# Substitutions in a nanobody against a Stentor F5/8 type C domain

The nanobody covered a surface of strands and neighbouring loops on an F5/8 type C domain-containing protein from Stentor coeruleus, where aromatic side chains lay among polar and charged ones. All structures were computed, and every verdict on binding came from a predicted score for the interface, not from measurement.

Target sequence: MYLPKKCLAIGNTCVNNYYYQVKSFDVKPWPPDRGKNITIDMGGVFHQSVTVADIGIGQSINNQSWKYSTVTVNQAFSNGESHTFSTAIPAGSDPGSYYIQYSLKGLSDIFIACWSFEYQLS

Starting nanobody: QVQLVESGGGLVRTGGSLRLSCAASGSTLRNMIVKWYRQAPGLQREWIATILVNGVTKYASSVEGRFTGSRENEETVYLYLNNLEPEDTAVYYCEVVPIRNFKSYWGQGTQVTVSS

Computed backbone of the complex, before any changes:
Amino acid sequence: MYLPKKCLAIGNTCVNNYYYQVKSFDVKPWPPDRGKNITIDMGGVFHQSVTVADIGIGQSINNQSWKYSTVTVNQAFSNGESHTFSTAIPAGSDPGSYYIQYSLKGLSDIFIACWSFEYQLS
Amino acid sequence: QVQLVESGGGLVRTGGSLRLSCAASGSTLRNMIVKWYRQAPGLQREWIATILVNGVTKYASSVEGRFTGSRENEETVYLYLNNLEPEDTAVYYCEVVPIRNFKSYWGQGTQVTVSS
């Protein structure tokens, strides 16, 4: 059976966890423009009452060492609550392969959610 | 402090196969990106493979099609080396990158020697 390979523009979950079920993951603009920002929108539903302390953003360029930054959230969410996390980051200014990890981190250094995606800049 | 142990190196003839292992002492690799490198004497360390947490694996062009990375359990990540050639002779290292903070840890390496 032959199926054409499709470029995975929106990515995949990076952990199995039970805190936040990702329902949507959108990156705009797509494909990213070199030297411009992208906006990441991750929507989902909490399955536990939990506080999100930070959004963690990991970036690897051309299979180099990861860079890591955080965005403070410090917000409590209830079991059953839906919420969309939205973060703007630079897409990058150098040509190459980009791999991004977008995660929600709890107060006790727990992973609440993790999503990764990749793109090319030319 | 995470301590890594690579194992599975050895001496093989051209065309042979080996299975390398990367294991963390007293911990799991469940939430850790595992990267493999090699270093021949006098050369810079060369990236050869990345095994992501979800099992997706990426390879350097020099080894693609011959080497396969695999997460077979939560304690150990493997690198299968097939169709080995003398130029594959090197010390092979794993680097472990926890996805919670991206502070990497390195093993001490395992020697692979491929004879003619």

Residues are numbered sequentially along each chain, not by an antibody scheme. In the starting model, the binder's Ile33, Val97 and Phe102 gathered around target Trp66, while its Ile99 and Arg100 lay against target Phe111. Salt bridges joined binder Lys58 to target Glu118 and binder Arg100 to target Asp109. Each candidate was built on the best design so far, called the template, and compared with it.

## I33A

I33A, in CDR1, was predicted to diminish binding greatly. The isoleucine had rested against target Trp66, and with alanine the nanobody could not be placed reliably. A lone methyl group was probably too short to cover the indole ring.

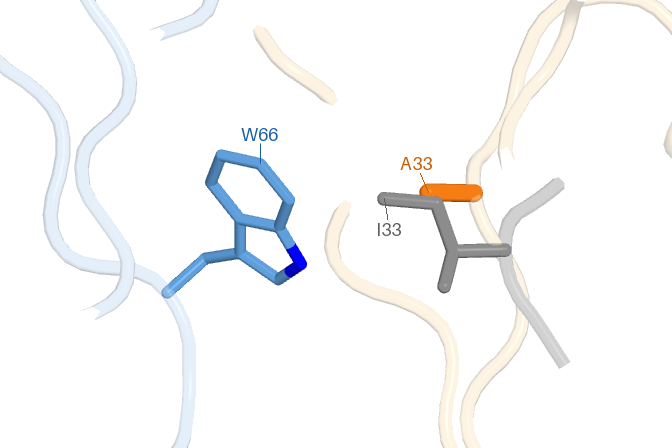
I33A beside target Trp66, with the old side chain in gray, the new one in orange and target residues in blue. Dashes in these pictures mark polar contacts in a single prediction; the text follows the consensus of the predictions, so the two can differ.

## F102Y

The CDR3 substitution F102Y gave a poorer predicted binder. Phenylalanine had nestled among target Gly58, Trp66, Tyr68 and Gln101, whereas tyrosine left the binding geometry uncertain. Its added hydroxyl may have lacked room or a hydrogen-bond partner.

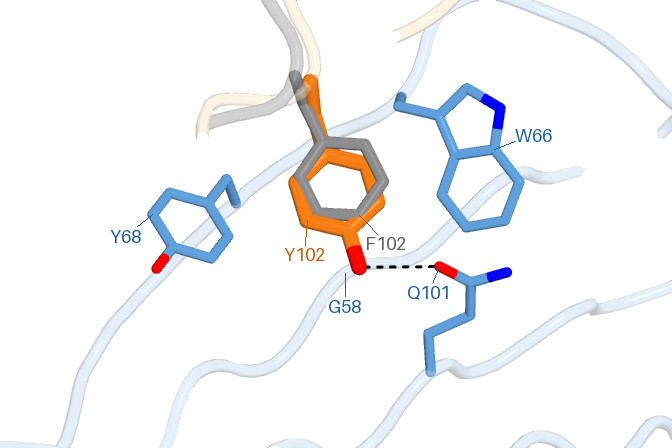
F102Y among target Gly58, Trp66, Tyr68 and Gln101.

## N31L

With N31L in CDR1, predicted binding was much stronger. Asparagine had only grazed target Val15. Leucine brushed both Val15 and Phe111, and binder Arg100 gained a hydrogen bond to the backbone of target Ile110. A nonpolar side chain plausibly suited these hydrophobic neighbours better than an amide, although such light contacts hardly explained the size of the gain. This candidate became the template.

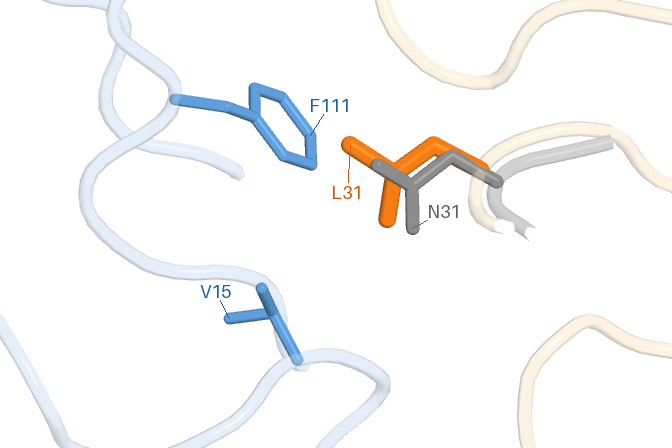
N31L near target Val15 and Phe111.

## I99L

I99L, in CDR3, was far inferior by the score. The isoleucine had leaned on target Phe111 while its backbone hydrogen-bonded to target Gln101, but leucine yielded no dependable model of the complex. Because the two side chains are isomers, shape seemed to matter here beyond hydrophobicity.

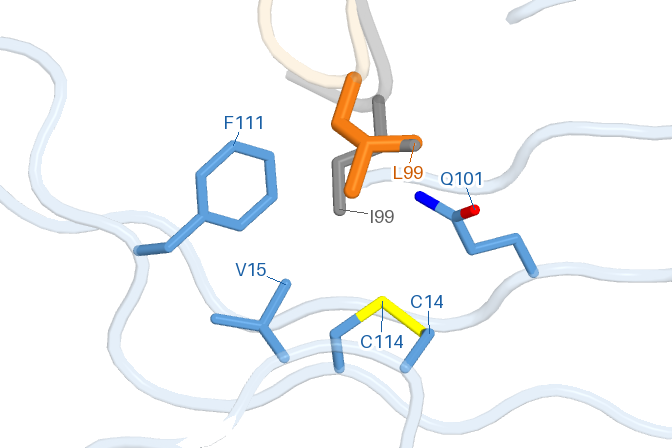
I99L with target Cys14, Val15, Gln101, Phe111 and Cys114.

## I33F

The I33F candidate was a much poorer predicted binder. Isoleucine's packing against target Trp66 gave way to an uncertain placement of the nanobody. An aromatic ring was perhaps too bulky for a space that alanine had underfilled.

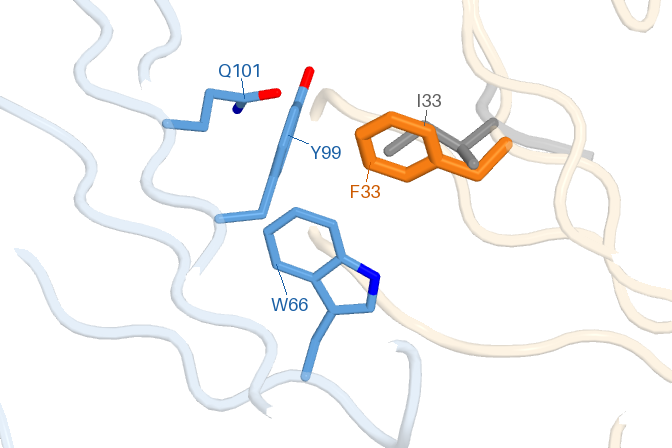
I33F alongside target Trp66, Tyr99 and Gln101.

## K35R

K35R, in CDR1, was predicted to boost binding. Lysine had hydrogen-bonded to the backbone of target Asn63 and Gln64. Arginine kept those bonds, added one to target Ser60 and lay against Asn63 and Trp66. Its flat guanidinium group can donate hydrogen bonds in several directions while also packing, which probably suited this junction of strand and loop.

Elsewhere, binder Ile33 reached target Tyr99, and binder Tyr37 bonded to the Asn63 backbone. Binder Arg100 exchanged its bond to target Ile110 for a salt bridge with Asp109. K35R joined N31L in the template.

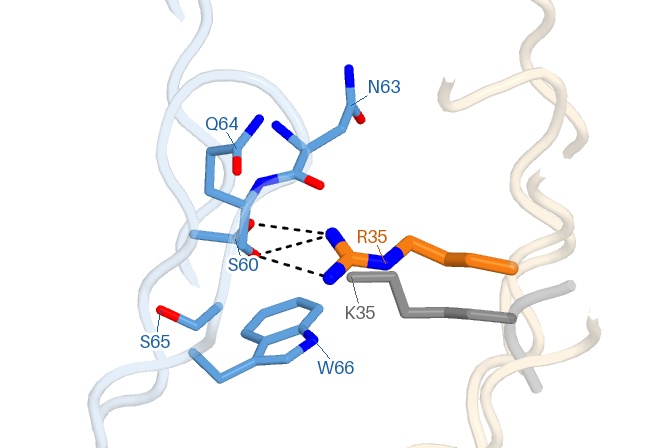
K35R beside target Ser60, Asn63, Gln64 and Trp66.

## F102S/S104R

Together, the CDR3 substitutions F102S/S104R were predicted to be severely damaging. Phe102 had filled the space by target Trp66 and Tyr68, while Ser104 had only skimmed Trp66. No trustworthy arrangement emerged for the candidate. Loss of the ring was a likely cause, but neither substitution was tested alone.

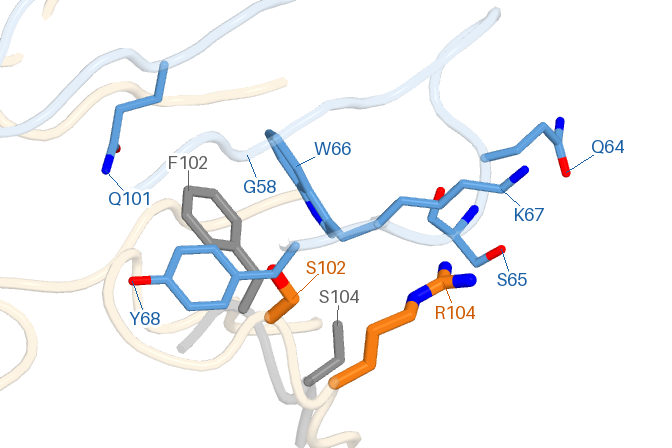
F102S/S104R laid onto the template's pose, near target Gly58, Trp66, Tyr68 and Gln101.

## I33L/S104R

Predicted binding was far weaker with I33L/S104R. In the template, Ile33 had touched target Trp66 and Tyr99, and Ser104 had sat at the edge of Trp66. The new complex was too uncertain to assign contacts. Either the altered branching in CDR1 or the large cation in CDR3 could have been responsible.

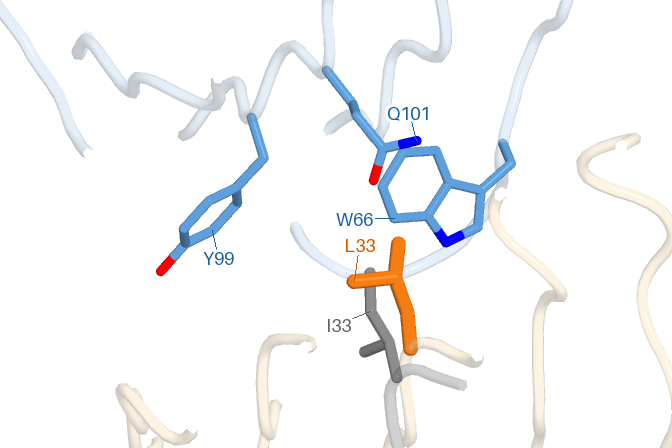
I33L with target Trp66, Tyr99 and Gln101.

## F102Y on the N31L/K35R template

On this template, F102Y was far inferior by the score. Phenylalanine had still occupied its niche among target Gly58, Trp66, Tyr68 and Gln101, and tyrosine again left the docking unresolved. The same direction in two backgrounds strengthened the inference that the niche disfavored a hydroxyl.

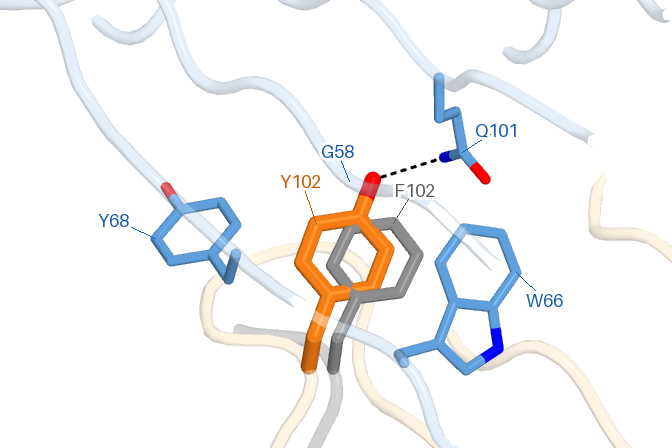
F102Y surrounded by target Gly58, Trp66, Tyr68 and Gln101.

## S104I

S104I was predicted to diminish binding. Isoleucine packed against target Trp66, which serine had scarcely reached, but binder Ile33 lost its contact with target Tyr99. Extra bulk beside the tryptophan may have shifted the surrounding fit, so that one contact came at the expense of another.

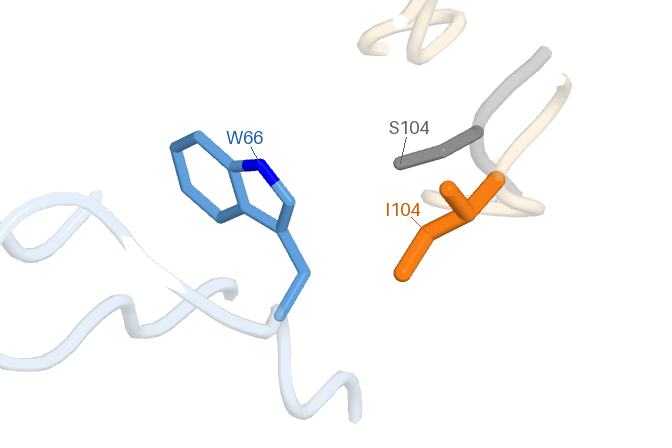
S104I next to target Trp66.

## N54M/V56R

The CDR2 pair N54M/V56R made a better predicted binder. Asn54 had hydrogen-bonded to the backbone of target Thr13, whereas methionine stretched along the target's Cys14, Val15 and Asn16. Val56 had made no lasting contact, while arginine formed a salt bridge with target Glu118. Binder Ile33 lost touch with target Tyr99.

Both the broader packing and the new charge pair could have helped, and this comparison did not separate them. Both substitutions entered the template.

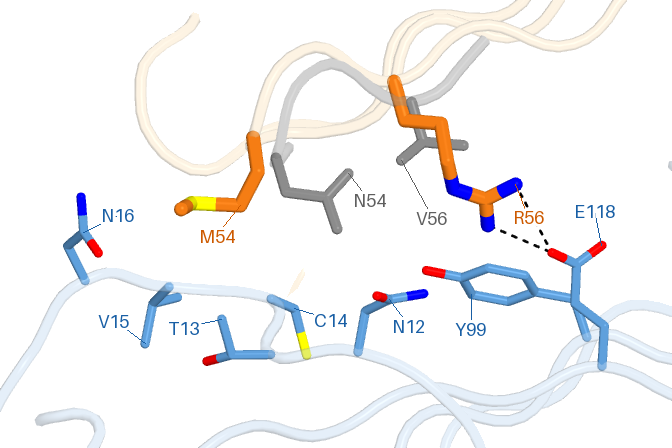
N54M/V56R with target Thr13, Cys14, Val15, Asn16 and Glu118.

## R35K

The reversion R35K left predicted binding much weaker. Lysine bonded to the backbone of target Asn63 and Gln64 but lacked arginine's bond to Ser60 and its packing against Asn63 and Trp66. Binder Tyr37 also lost its bond to Asn63, and binder Met54 its contact with target Asn16. A new bond from binder Lys58 to Asn63 evidently did not compensate. Positive charge alone therefore seemed insufficient at this position.

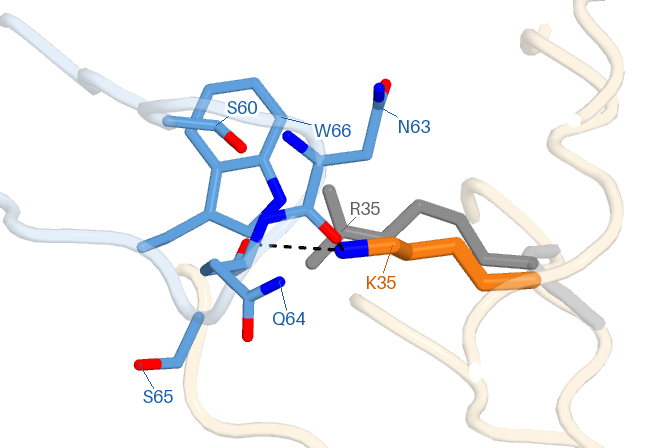
R35K near target Ser60, Asn63, Gln64 and Trp66.

## L52W/P98D

L52W/P98D was inferior by the score. In CDR2, tryptophan retained leucine's packing against target Tyr99 and added a hydrogen bond to it. In CDR3, neither proline nor aspartate engaged the target steadily. Binder Arg35 traded packing for a backbone hydrogen bond at target Asn63, and binder Arg100 lost its salt bridge with target Asp109. Replacing proline might have loosened CDR3, but the larger tryptophan could also have contributed.

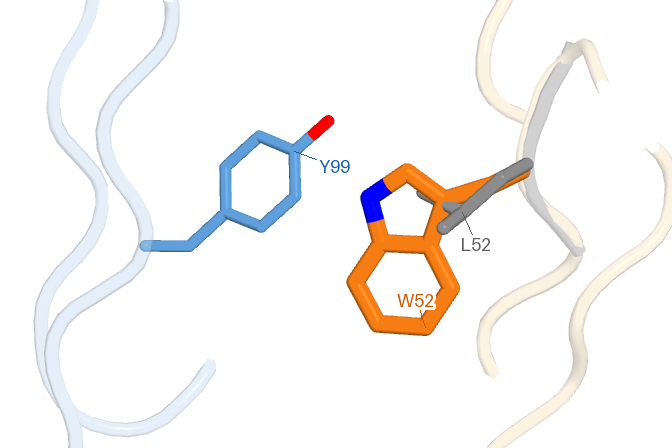
L52W beside target Tyr99.

## I99G/F102L

I99G/F102L was predicted to diminish binding sharply. Ile99 had contacted target Gln101 and Phe111, and Phe102 had lain against target Trp66 and Tyr68. The candidate had no well-defined binding mode. Removing one side chain and shrinking the other probably stripped away much of CDR3's packing, though their shares were unknown.

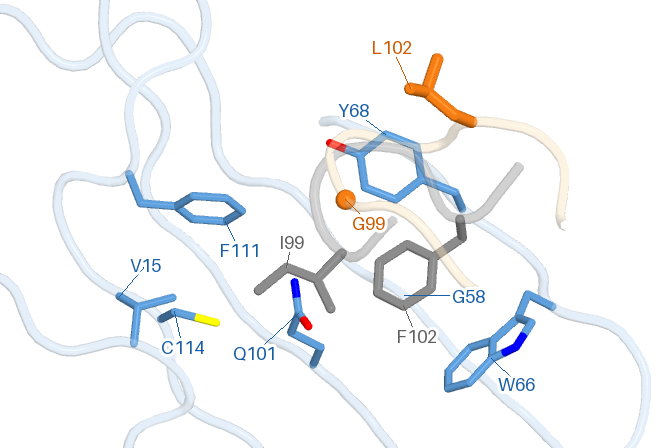
I99G/F102L superimposed on the template's pose, with target Trp66, Tyr68, Gln101 and Phe111.

## N101M/F102Y

Combining N101M/F102Y produced a far poorer predicted binder. Asn101 had made only glancing contact with target Tyr68, next to the closely packed Phe102, and neither replacement could be positioned with confidence. The earlier F102Y results made tyrosine the likelier culprit, without clearing methionine.

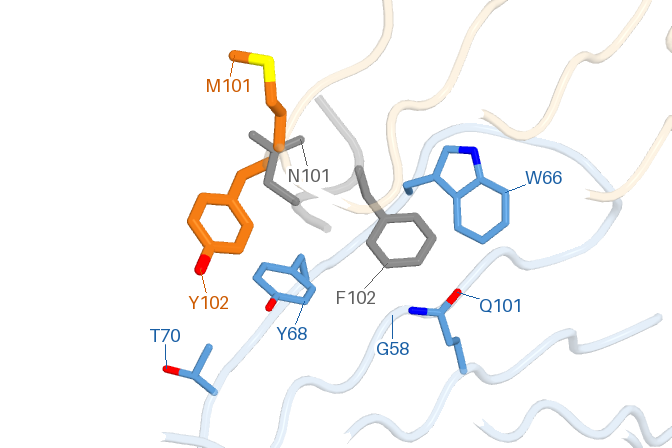
N101M/F102Y laid onto the template's pose, near target Trp66, Tyr68, Thr70 and Gln101.

## M54T

With M54T, predicted binding was weaker. Methionine had spanned target Cys14, Val15 and Asn16, but threonine reached only Cys14. This single substitution suggested that a long, flexible side chain was useful for following the target loop.

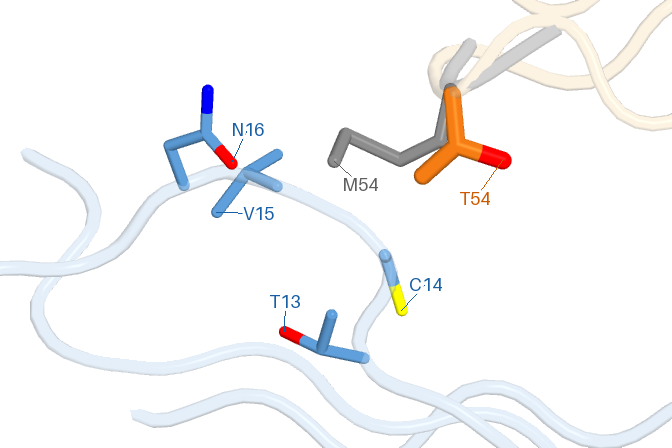
M54T along target Thr13, Cys14, Val15 and Asn16.

## I99Y

I99Y was predicted to be damaging. Tyrosine kept isoleucine's contact with target Phe111, also packed against the target's Cys14, Gln101 and Cys114, and hydrogen-bonded to the Cys14 backbone. Binder Arg35 gained a bond to the backbone of target Asn63. However, the bond from this position's own backbone to Gln101 disappeared, and binder Arg100 came away from Phe111. Accommodating the ring may have displaced CDR3 enough to outweigh the added contacts.

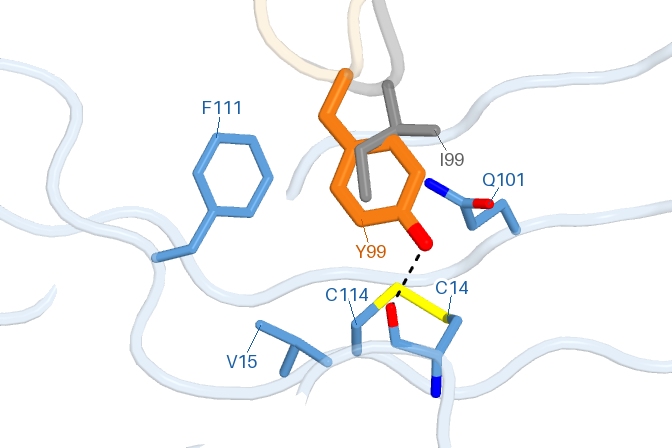
I99Y among target Cys14, Val15, Gln101, Phe111 and Cys114.

## T28S

T28S, in CDR1, was predicted to be tolerated, with essentially no change in binding. Neither residue made persistent contact with the target, so the lost methyl group presumably mattered little. The template kept threonine.

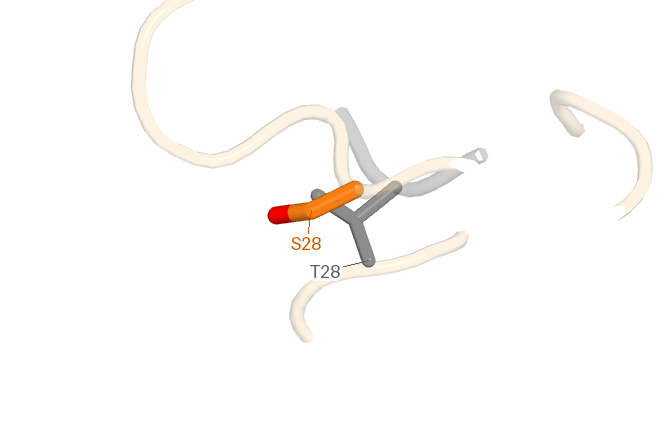
T28S, with no target residue close enough to be drawn.

## N101D

N101D, in CDR3, was about level with the template by the score. Asparagine and aspartate both merely brushed target Tyr68, suggesting that this peripheral position could accept a negative charge. The substitution was not carried forward.

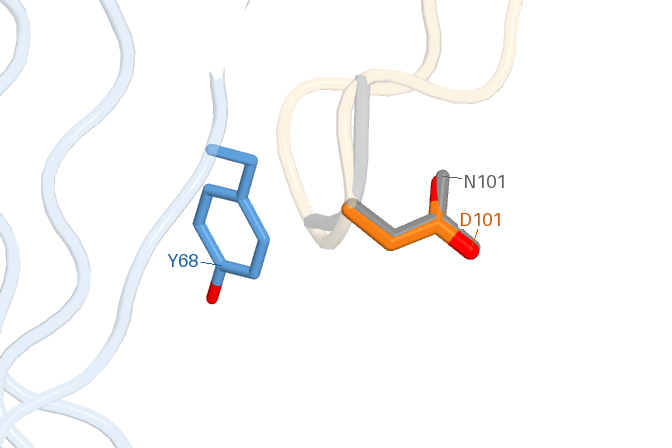
N101D near target Tyr68.

## The final design

The best design overall carried N31L/K35R/N54M/V56R. It was far superior to the starting nanobody by the score, and its interface was modelled with confidence.

Final nanobody: QVQLVESGGGLVRTGGSLRLSCAASGSTLRLMIVRWYRQAPGLQREWIATILVMGRTKYASSVEGRFTGSRENEETVYLYLNNLEPEDTAVYYCEVVPIRNFKSYWGQGTQVTVSS

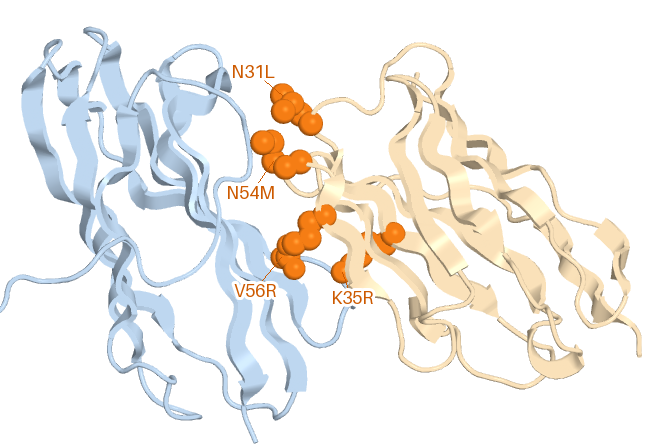
The whole final complex, with the target in pale blue, the binder in pale orange and the side chains of N31L/K35R/N54M/V56R as orange spheres.

## What this target wants from a binder

The predictions favored closely fitted nonpolar side chains over the target's aromatic residues. Binder Ile33, Val97 and Phe102 covered target Trp66, with Phe102 also meeting Tyr68, while binder Leu31 and Ile99 lay against target Phe111. Backbone hydrogen bonds from binder Ile99 and Arg100 accompanied this packing.

Around that centre, the predictions favored long side chains. Arginine was preferred to lysine at binder position 35, where it both packed and hydrogen-bonded, and methionine to threonine at position 54, along the target loop from Cys14 to Asn16. Basic residues met the target's acids, with binder Arg56 and Lys58 at Glu118 and binder Arg100 at Asp109, although no salt bridge was tested in isolation.

Binder positions 28 and 101 accepted modest changes without predicted gain. The changes to avoid, by these predictions, were replacing binder Ile33, Ile99 or Phe102, even with close relatives, and adding bulk at position 104. Extra contacts were no guarantee of stronger predicted binding when existing ones were lost in exchange.